The starting design was a 113-residue nanobody (VHH) modelled against a DUF1697 domain-containing protein from Tenacibaculum.

Target: MKTYIILLRGINVSGKNKLPMVALRKLLETLGFENISTYIQSGNIALSASMAKEEIATTIADGIRNSFAYEVPVFVYSVEEWKDLIQRSPFRDKEEKQQYFTFLSQNITMSEMEGFAKNDTFLIIEDVVYVNVIDGYGNSKLSTLFFENKLNVKATTRNFNTTIKLLELATNINE

Starting design: QVQLQESGGGLVQPGGSLRLSCAASGTIASLSNMGWYRQAPGKERELVASIFRFGLTIYAESVEGRFTISRDNVKNTLYLQMNSLKPEDTAMYYCRDRLTDSWGQGTQVTVSS

Folding the sequences together gives this model.
């Protein structure tokens, strides 16, 4: 069994795609996952799985579709991948409240690997857009939808605190 | 309140080493979310290294591979081992308890050829 961090895109947002965390944890147990922990209601999961990493996303997405009739993009990382993406952030020297991570459904090899909007900046490394915002994320043009449209991918964004918390939850799982 | 006192700064030649200490005291000192910061003259204070209660460490790119943050929860002391020092590392170094947003008064590190 290996430990994985799982992100769900767009659940429990503005009264849409309602998915109670008790129901989500039960579904994941039924699908054969173990040591399931969730953090807040936006689809932040740490769990153990014996299936291949590539199968995890499909298994969860199909489970959610079959049980709730939602089409939910699923993002999967190993603990090592998650730790590495945190430690390599180009904005890791900035205040925590300025740092955001936009996770992409695929790696990006386009020529536009960095950019900015007003005082906010971003840099893309593989499947993560690192975003540094000055005046609060809600005021920034560097939103999840902006990157989905710019890069023609699915994406989901988490702040620094949630990203660190997920590593903590995954580290506490005894393997 | 948490009270923080840095020590171990000094003058050192390029390539040398120093070990900074930060003694924490007070009723809620835990060393669970701590960091070292530095400020060079005319520059903004910047993160050097962070350590979290579950063992994650984060280093600024400029010091990665050369500096090591650690803590001793028995002595209630945070450390920064600084190796391969460069003139660019010259700064006042501060420890910070990020849970209480408490800062020490700093210790000067000067790397001079």
């Amino acid at each position: 069994m290996k430990t994985y961090i799982i992100l769900l895109r767009g659940i429990n947002v503005s009264g849409k795609n309602k998915l109670p965390m008790v129901a989500l944890r039960k579904l994941l147990e039924t699908l054969g996952f173990e040591n399931i922990s969730t953090y807040i209601q936006s689809g932040n999961i740490a769990l153990s799985a014996s299936m291949a990493k590539e199968e995890i996303a499909t298994t969860i997405a199909d489970g959610i579709r079959n049980s709730f009739a939602y089409e939910v993009p699923v993002f999967v990382y190993s603990v090592e991948e998650w730790k590495d993406l945190i430690q390599r952030s180009p904005f890791r020297d900035k205040e925590e409240k300025q740092q955001y991570f936009t996770f992409l459904s695929q790696n990006i090899t386009m020529s536009e690997m960095e950019g900015f909007a007003k005082n906010d900046t971003f840099l893309i490394i593989e499947d993560v857009v690192y975003v540094n915002v000055i005046d609060g994320y809600g005021n920034s043009k560097l939103s999840t939808l902006f990157f989905e449209n710019k890069l023609n991918v699915k994406a989901t964004t988490r702040n620094f605190n949630t990203t660190i918390k997920l590593l903590e939850l995954a580290t506490n799982i005894n393997e | 309140q948490v009270q923080l006192q840095e020590s171990g700064g000094g003058l050192v030649q390029p390539g040398g080493s120093l070990r900074l200490s930060c003694a924490a005291s007070g009723t809620i000192a835990s060393l669970s979310n701590m960091g070292w910061y530095r400020q060079a003259p005319g520059k903004e204070r910047e993160l050097v290294a962070s350590i979290f209660r579950f063992g994650l460490t984060i280093y600024a790119e400029s010091v990665e591979g050369r500096f090591t943050i650690s803590r001793d929860n028995v002595k209630n002391t945070l450390y920064l081992q600084m190796n391969s020092l460069k003139p660019e590392d010259t700064a006042m170094y501060y420890c910070r308890d990020r849970l209480t947003d408490s800062w020490g008064q700093g210790t000067q590190v000067t790397v001079s050829s």

Both chains are numbered sequentially, without an antibody numbering scheme. All structures and binding effects were computed rather than measured, and may be mistaken.

The binder's CDR2 lay against a helical surface, with F52 on target F160 and I164, F54 on I164, L167 and E168, L56 on K83, Q87 and L167, and I58 on R92 and F160. The backbones of binder T57 and Y59 hydrogen-bonded to target Q87 and R92, respectively. In CDR3, R96 and R98 formed salt bridges with target E95 and E96. From the framework, E64 paired with target R92, while L47 and the like-charged E46 lay beside target D93.

## Mutant 1: Y59→W

Under Y59→W, predicted affinity for the target went down. The backbone hydrogen bond from this CDR2 position moved from target R92 to Q87, against which the tryptophan also rested. Binder L56 and T57 lost their Q87 contacts and E64 its salt bridge to R92, although N33 gained a hydrogen bond to target E96. The larger ring probably disturbed the seating of the loop.

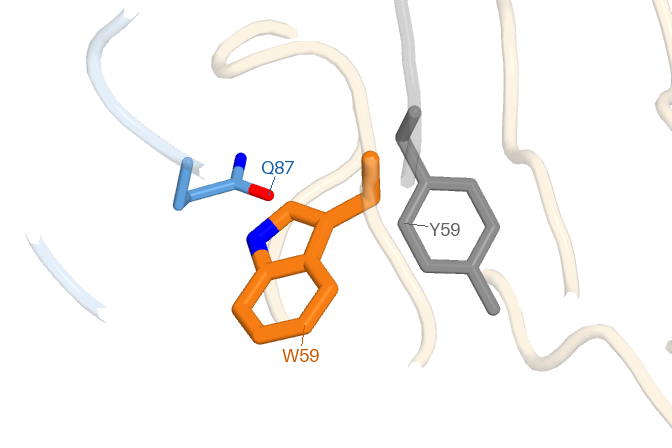
Y59→W beside target Q87, with the old side chain gray, the new one orange and target residues blue. Only one of the repeated predictions is pictured each time, with dashes for its possible hydrogen bonds; only those that persist from model to model count as bonds in the text.

## Mutant 2: F54→H

When F54→H was introduced into the current lead, still the starting design, predicted binding was greatly weakened. The phenylalanine had covered target I164, L167 and E168, whereas the mutant could not be placed reliably. A smaller, polar ring presumably suited this largely hydrophobic patch poorly.

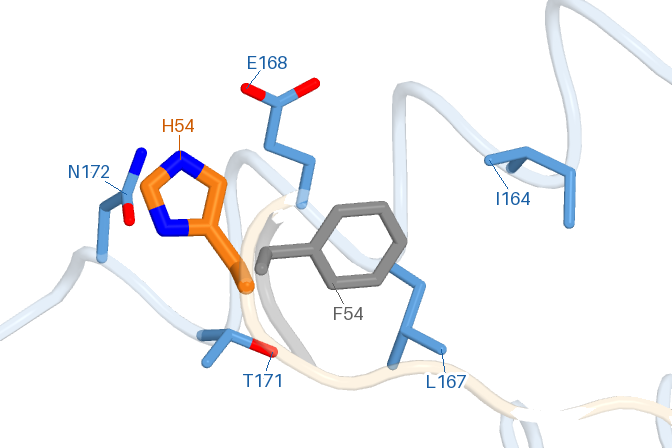
F54→H laid onto the earlier design's pose, with target I164, L167, E168, T171 and N172.

## Mutant 3: S32→R

Relative to the current lead, S32→R seemed to leave modelled complex formation unaffected. Neither serine nor arginine at this CDR1 position made lasting contact with the target, so the added charge apparently found no partner. The edit was not kept.

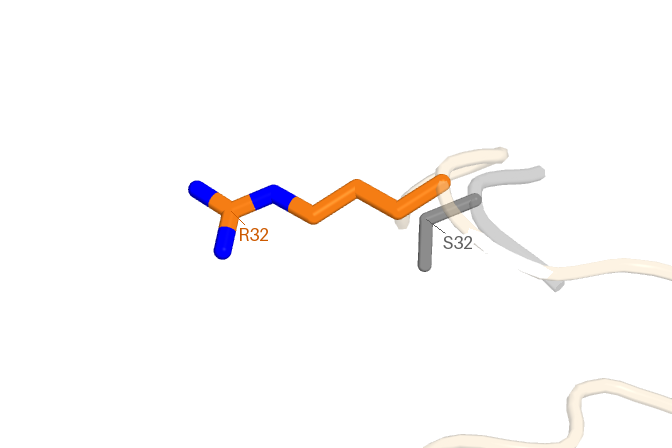
S32→R, with no target residue near enough to be drawn.

## Mutant 4: F54→L

The main finding for F54→L was that it sharply weakened the predicted interaction. No dependable binding mode replaced the one in which binder F54 met target I164, L167 and E168. Since leucine is also nonpolar, the patch appeared to need the broad, flat phenyl ring as well as hydrophobicity.

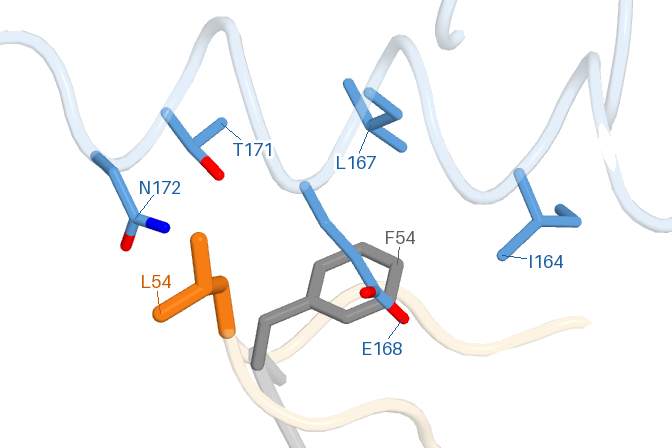
F54→L near target I164, L167, E168, T171 and N172.

## Mutant 5: F52→Y

Under F52→Y, computed affinity went up. The CDR2 ring stayed against target F160 and I164 and now also hydrogen-bonded to target E96. The hydroxyl thus seemed to add a polar contact without sacrificing the nonpolar ones. This mutant became the current lead.

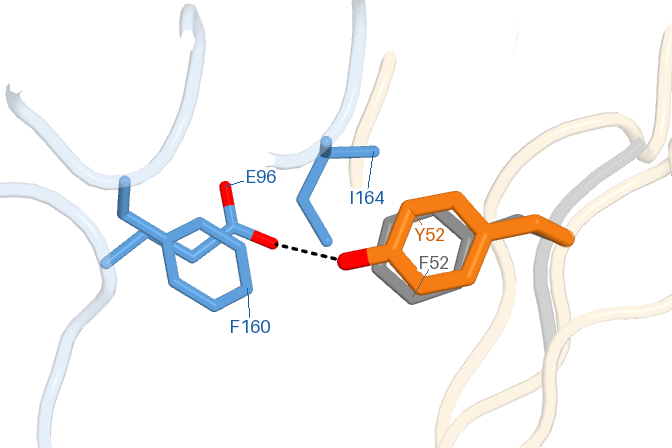
F52→Y with target E96, F160 and I164.

## Mutant 6: S32→R/N33→R/L99→D

When S32→R/N33→R/L99→D was introduced, predicted binding improved. In CDR1, N33 had only grazed target E96, whereas R33 lay against it and formed a salt bridge. Binder positions 32 and 99, the latter in CDR3, had no persistent target contact before or after. The new charge pair was a plausible explanation, but N33→R was not tested alone and could not be given the credit. All three edits were carried forward.

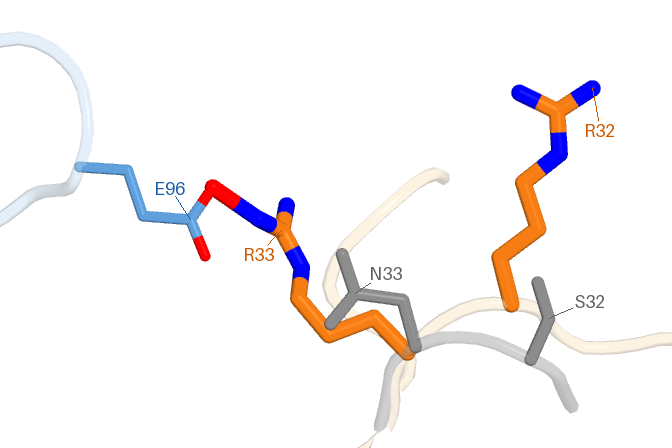
The N33→R and S32→R edits, with target E96.

## Mutant 7: R98→F

Relative to the current lead, R98→F was predicted to favor complex formation. Binder R98 had leaned on target E96 and formed a salt bridge with it, while the phenylalanine made no stable target contact. However, binder R32 now paired with E96. Removing the CDR3 arginine may have eased crowding of positive charges and let CDR1 take over the glutamate. The edit was retained.

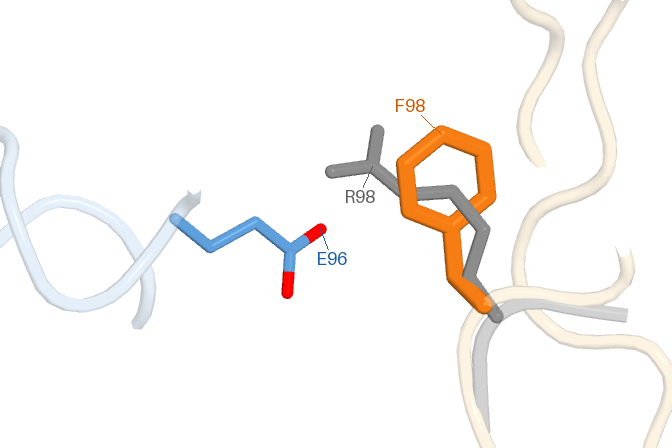
R98→F with target E96.

## Mutant 8: R33→E/Y52→M/F54→L

The combination R33→E/Y52→M/F54→L severely weakened the modelled interaction. Previously, binder R33 and Y52 had engaged target E96, Y52 had touched I164, and F54 had covered I164, L167 and E168. The mutant's placement was too uncertain to assign contacts. It put an acid where a base had faced E96 and removed two aromatic rings. F54→L alone had been very damaging, so the effects of the other edits remained unresolved.

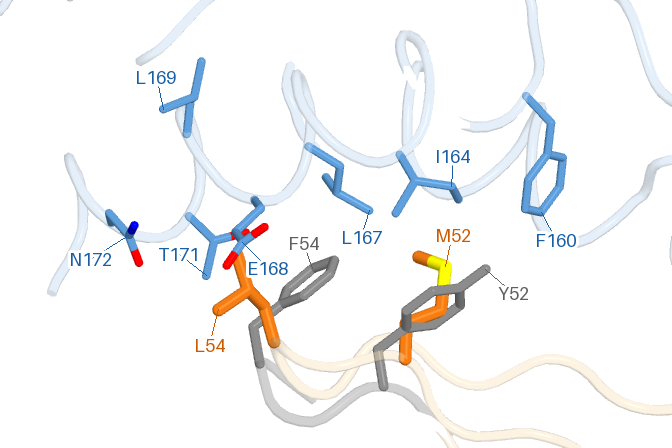
F54→L and Y52→M laid onto the earlier design's pose, with target F160, I164, L167, E168, L169, T171 and N172.

## Mutant 9: Y52→R

Under Y52→R, predicted affinity fell steeply. The tyrosine had hydrogen-bonded to target E96 and rested on I164, but with arginine no trustworthy complex emerged. Although arginine can pair with glutamate, a flexible, charged side chain was probably a poor substitute for a ring beside target F160 and I164.

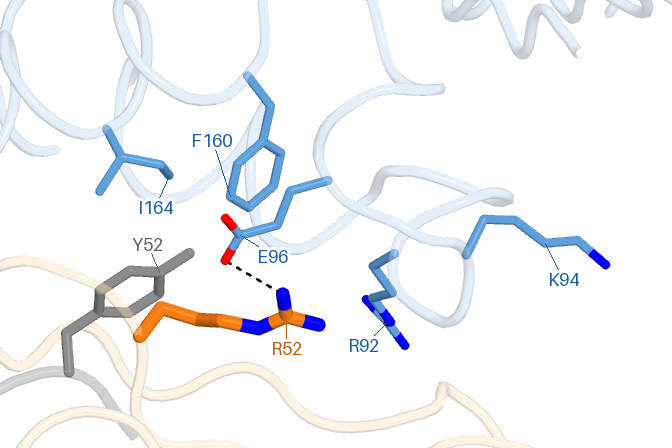
Y52→R among target R92, K94, E96, F160 and I164.

## Mutant 10: R32→N/Y52→H/F54→K

When R32→N/Y52→H/F54→K was introduced, computed binding became much weaker. Binder position 32 lost its salt bridge to target E96, and H52 exchanged E96 and I164 for packing and a hydrogen bond with E168. Binder K54 left the hydrophobic patch for target T171, N172 and E175, with a backbone hydrogen bond to K83.

Elsewhere, binder L56, E64 and F98 gained contacts with target I86, R92 and E96, respectively, while R33 stopped packing against E96 and R96 lost its salt bridge to E95. The new contacts apparently could not replace the aromatic ones, though the loss could not be assigned to one edit.

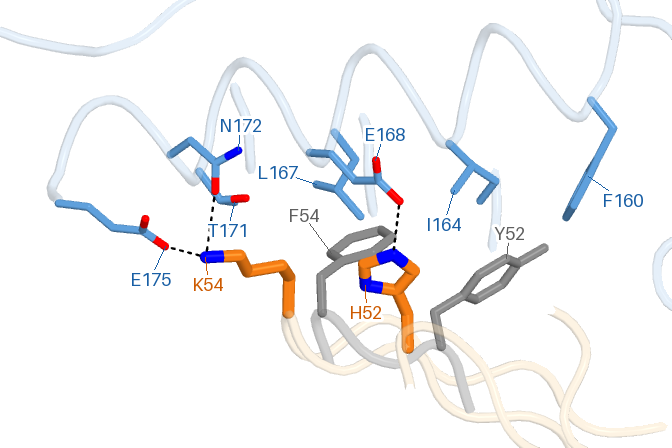
F54→K and Y52→H with target F160, I164, L167, E168, T171, N172 and E175.

## Mutant 11: R33→K

Relative to the current lead, R33→K seemed to disfavor the predicted complex. Lysine preserved both the packing and the salt bridge with target E96. Binder R96 lost its pairing with target E95, however, while E64 gained one with target R92. Arginine's broader charged group may have held the acidic loop more favorably, but the contacts at position 33 did not explain the difference.

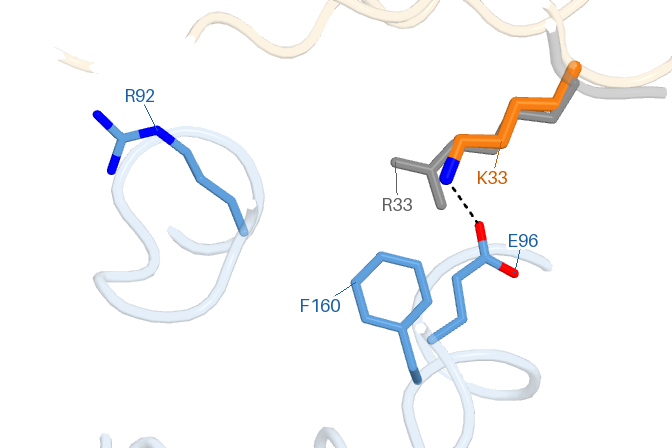
R33→K with target R92, E96 and F160.

## Mutant 12: Y59→F

The notable point about Y59→F was that it left the predicted interaction essentially alone. The hydrogen bond to target R92 came from the binder's backbone and survived removal of the hydroxyl. This position appeared to tolerate a ring of similar size better than the bulkier tryptophan. The current lead kept Y59.

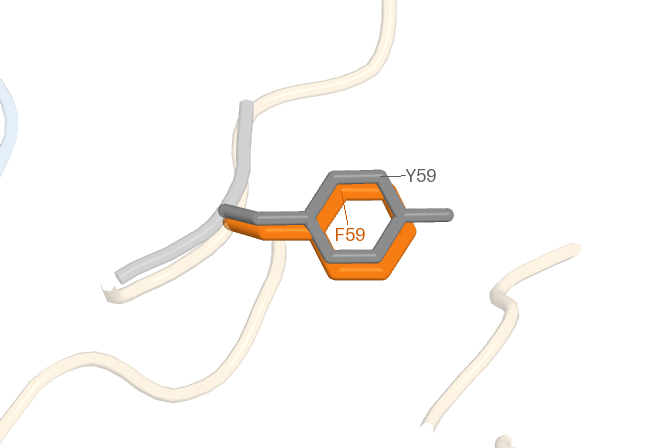
Y59→F, with no target residue within drawing range.

## Mutant 13: I58→F

Under I58→F, modelled affinity went down. In the current lead this CDR2 isoleucine touched only target R92, whereas phenylalanine reached I86, Q87, R92 and F160. The wider contact did not account for the decline, although the ring may have been too bulky to fit without strain.

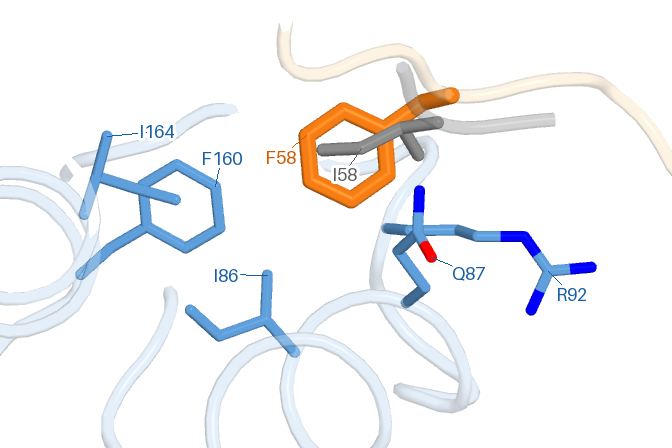
I58→F among target I86, Q87, R92, F160 and I164.

## Mutant 14: T57→D

When T57→D was introduced, predicted binding was essentially unchanged. This CDR2 residue kept its backbone hydrogen bond to target Q87, and the aspartate added a side-chain one. That bond may only have repaid the cost of drawing a carboxylate away from water. The edit was not adopted.

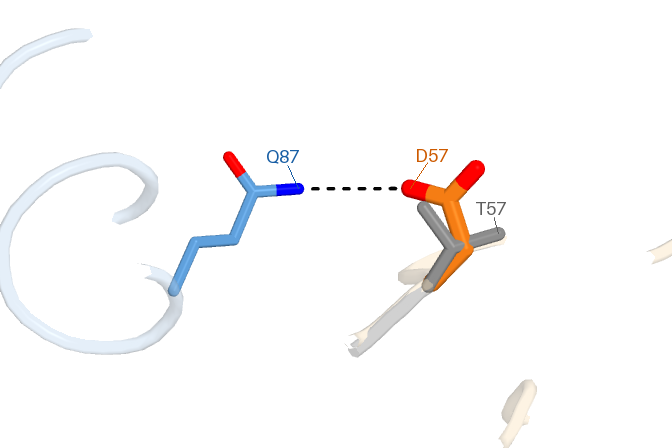
T57→D with target Q87.

## Mutant 15: Y52→F

Relative to the current lead, the reversion Y52→F favored complex formation in the model. The hydrogen bond to target E96 disappeared, but the ring, which had been touching I164 without F160, again met both. Binder R33 stopped packing against E96 but kept its salt bridge. The hydroxyl had helped earlier, so its value seemed to depend on context: with binder R32 and R33 now serving E96, fuller hydrophobic contact may have mattered more. The edit was kept.

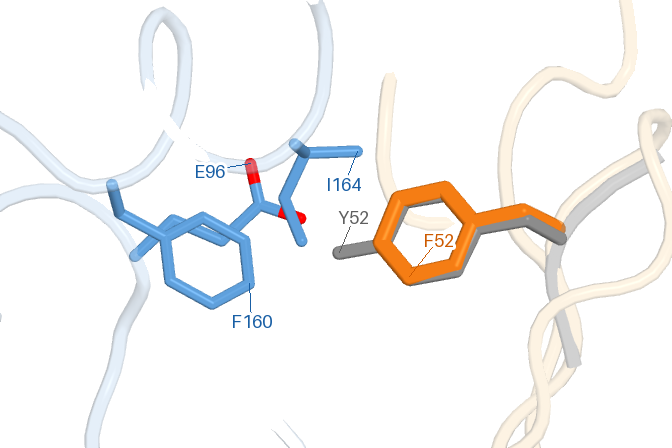
Y52→F with target E96, F160 and I164.

## The final design and the target's preferences

Mutant 15 was the best design overall, with a confidently modelled interface and far stronger predicted binding than the starting design. Its net edits were S32→R/N33→R/R98→F/L99→D.

Final design: QVQLQESGGGLVQPGGSLRLSCAASGTIASLRRMGWYRQAPGKERELVASIFRFGLTIYAESVEGRFTISRDNVKNTLYLQMNSLKPEDTAMYYCRDFDTDSWGQGTQVTVSS

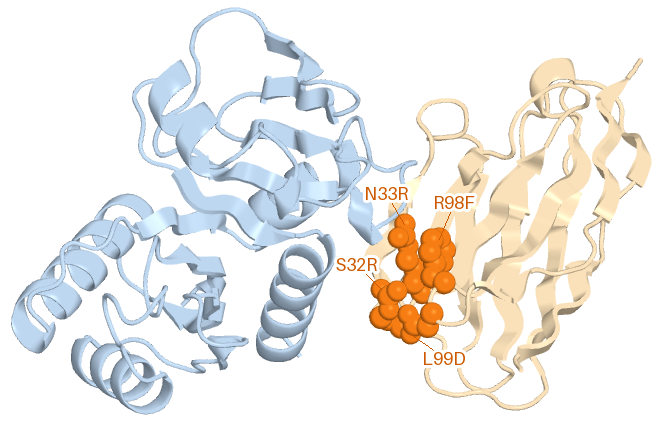
The final complex, with the target pale blue, the binder pale orange and side chains that differ from the start as orange spheres.

The predictions favored an aromatic pair in CDR2, with F54 over target I164, L167 and E168, and F52 over F160 and I164. Tyrosine at binder position 52 was preferred only before the arginines around target E96 were rearranged. Beside this core, binder L56 and I58 supplied aliphatic packing and L47 rested on target D93. Positions 57 and 59 held target Q87 and R92 through the backbone and tolerated modest side-chain changes.

The target's acidic loop was best met by arginines, with binder R32 and R33 on E96 and R96 on E95, and without a further arginine at position 98. The predictions argued against replacing F54 with smaller or polar residues, placing arginine at 52 or lysine at 33, and adding bulk at 58 or 59, even where that created new contacts.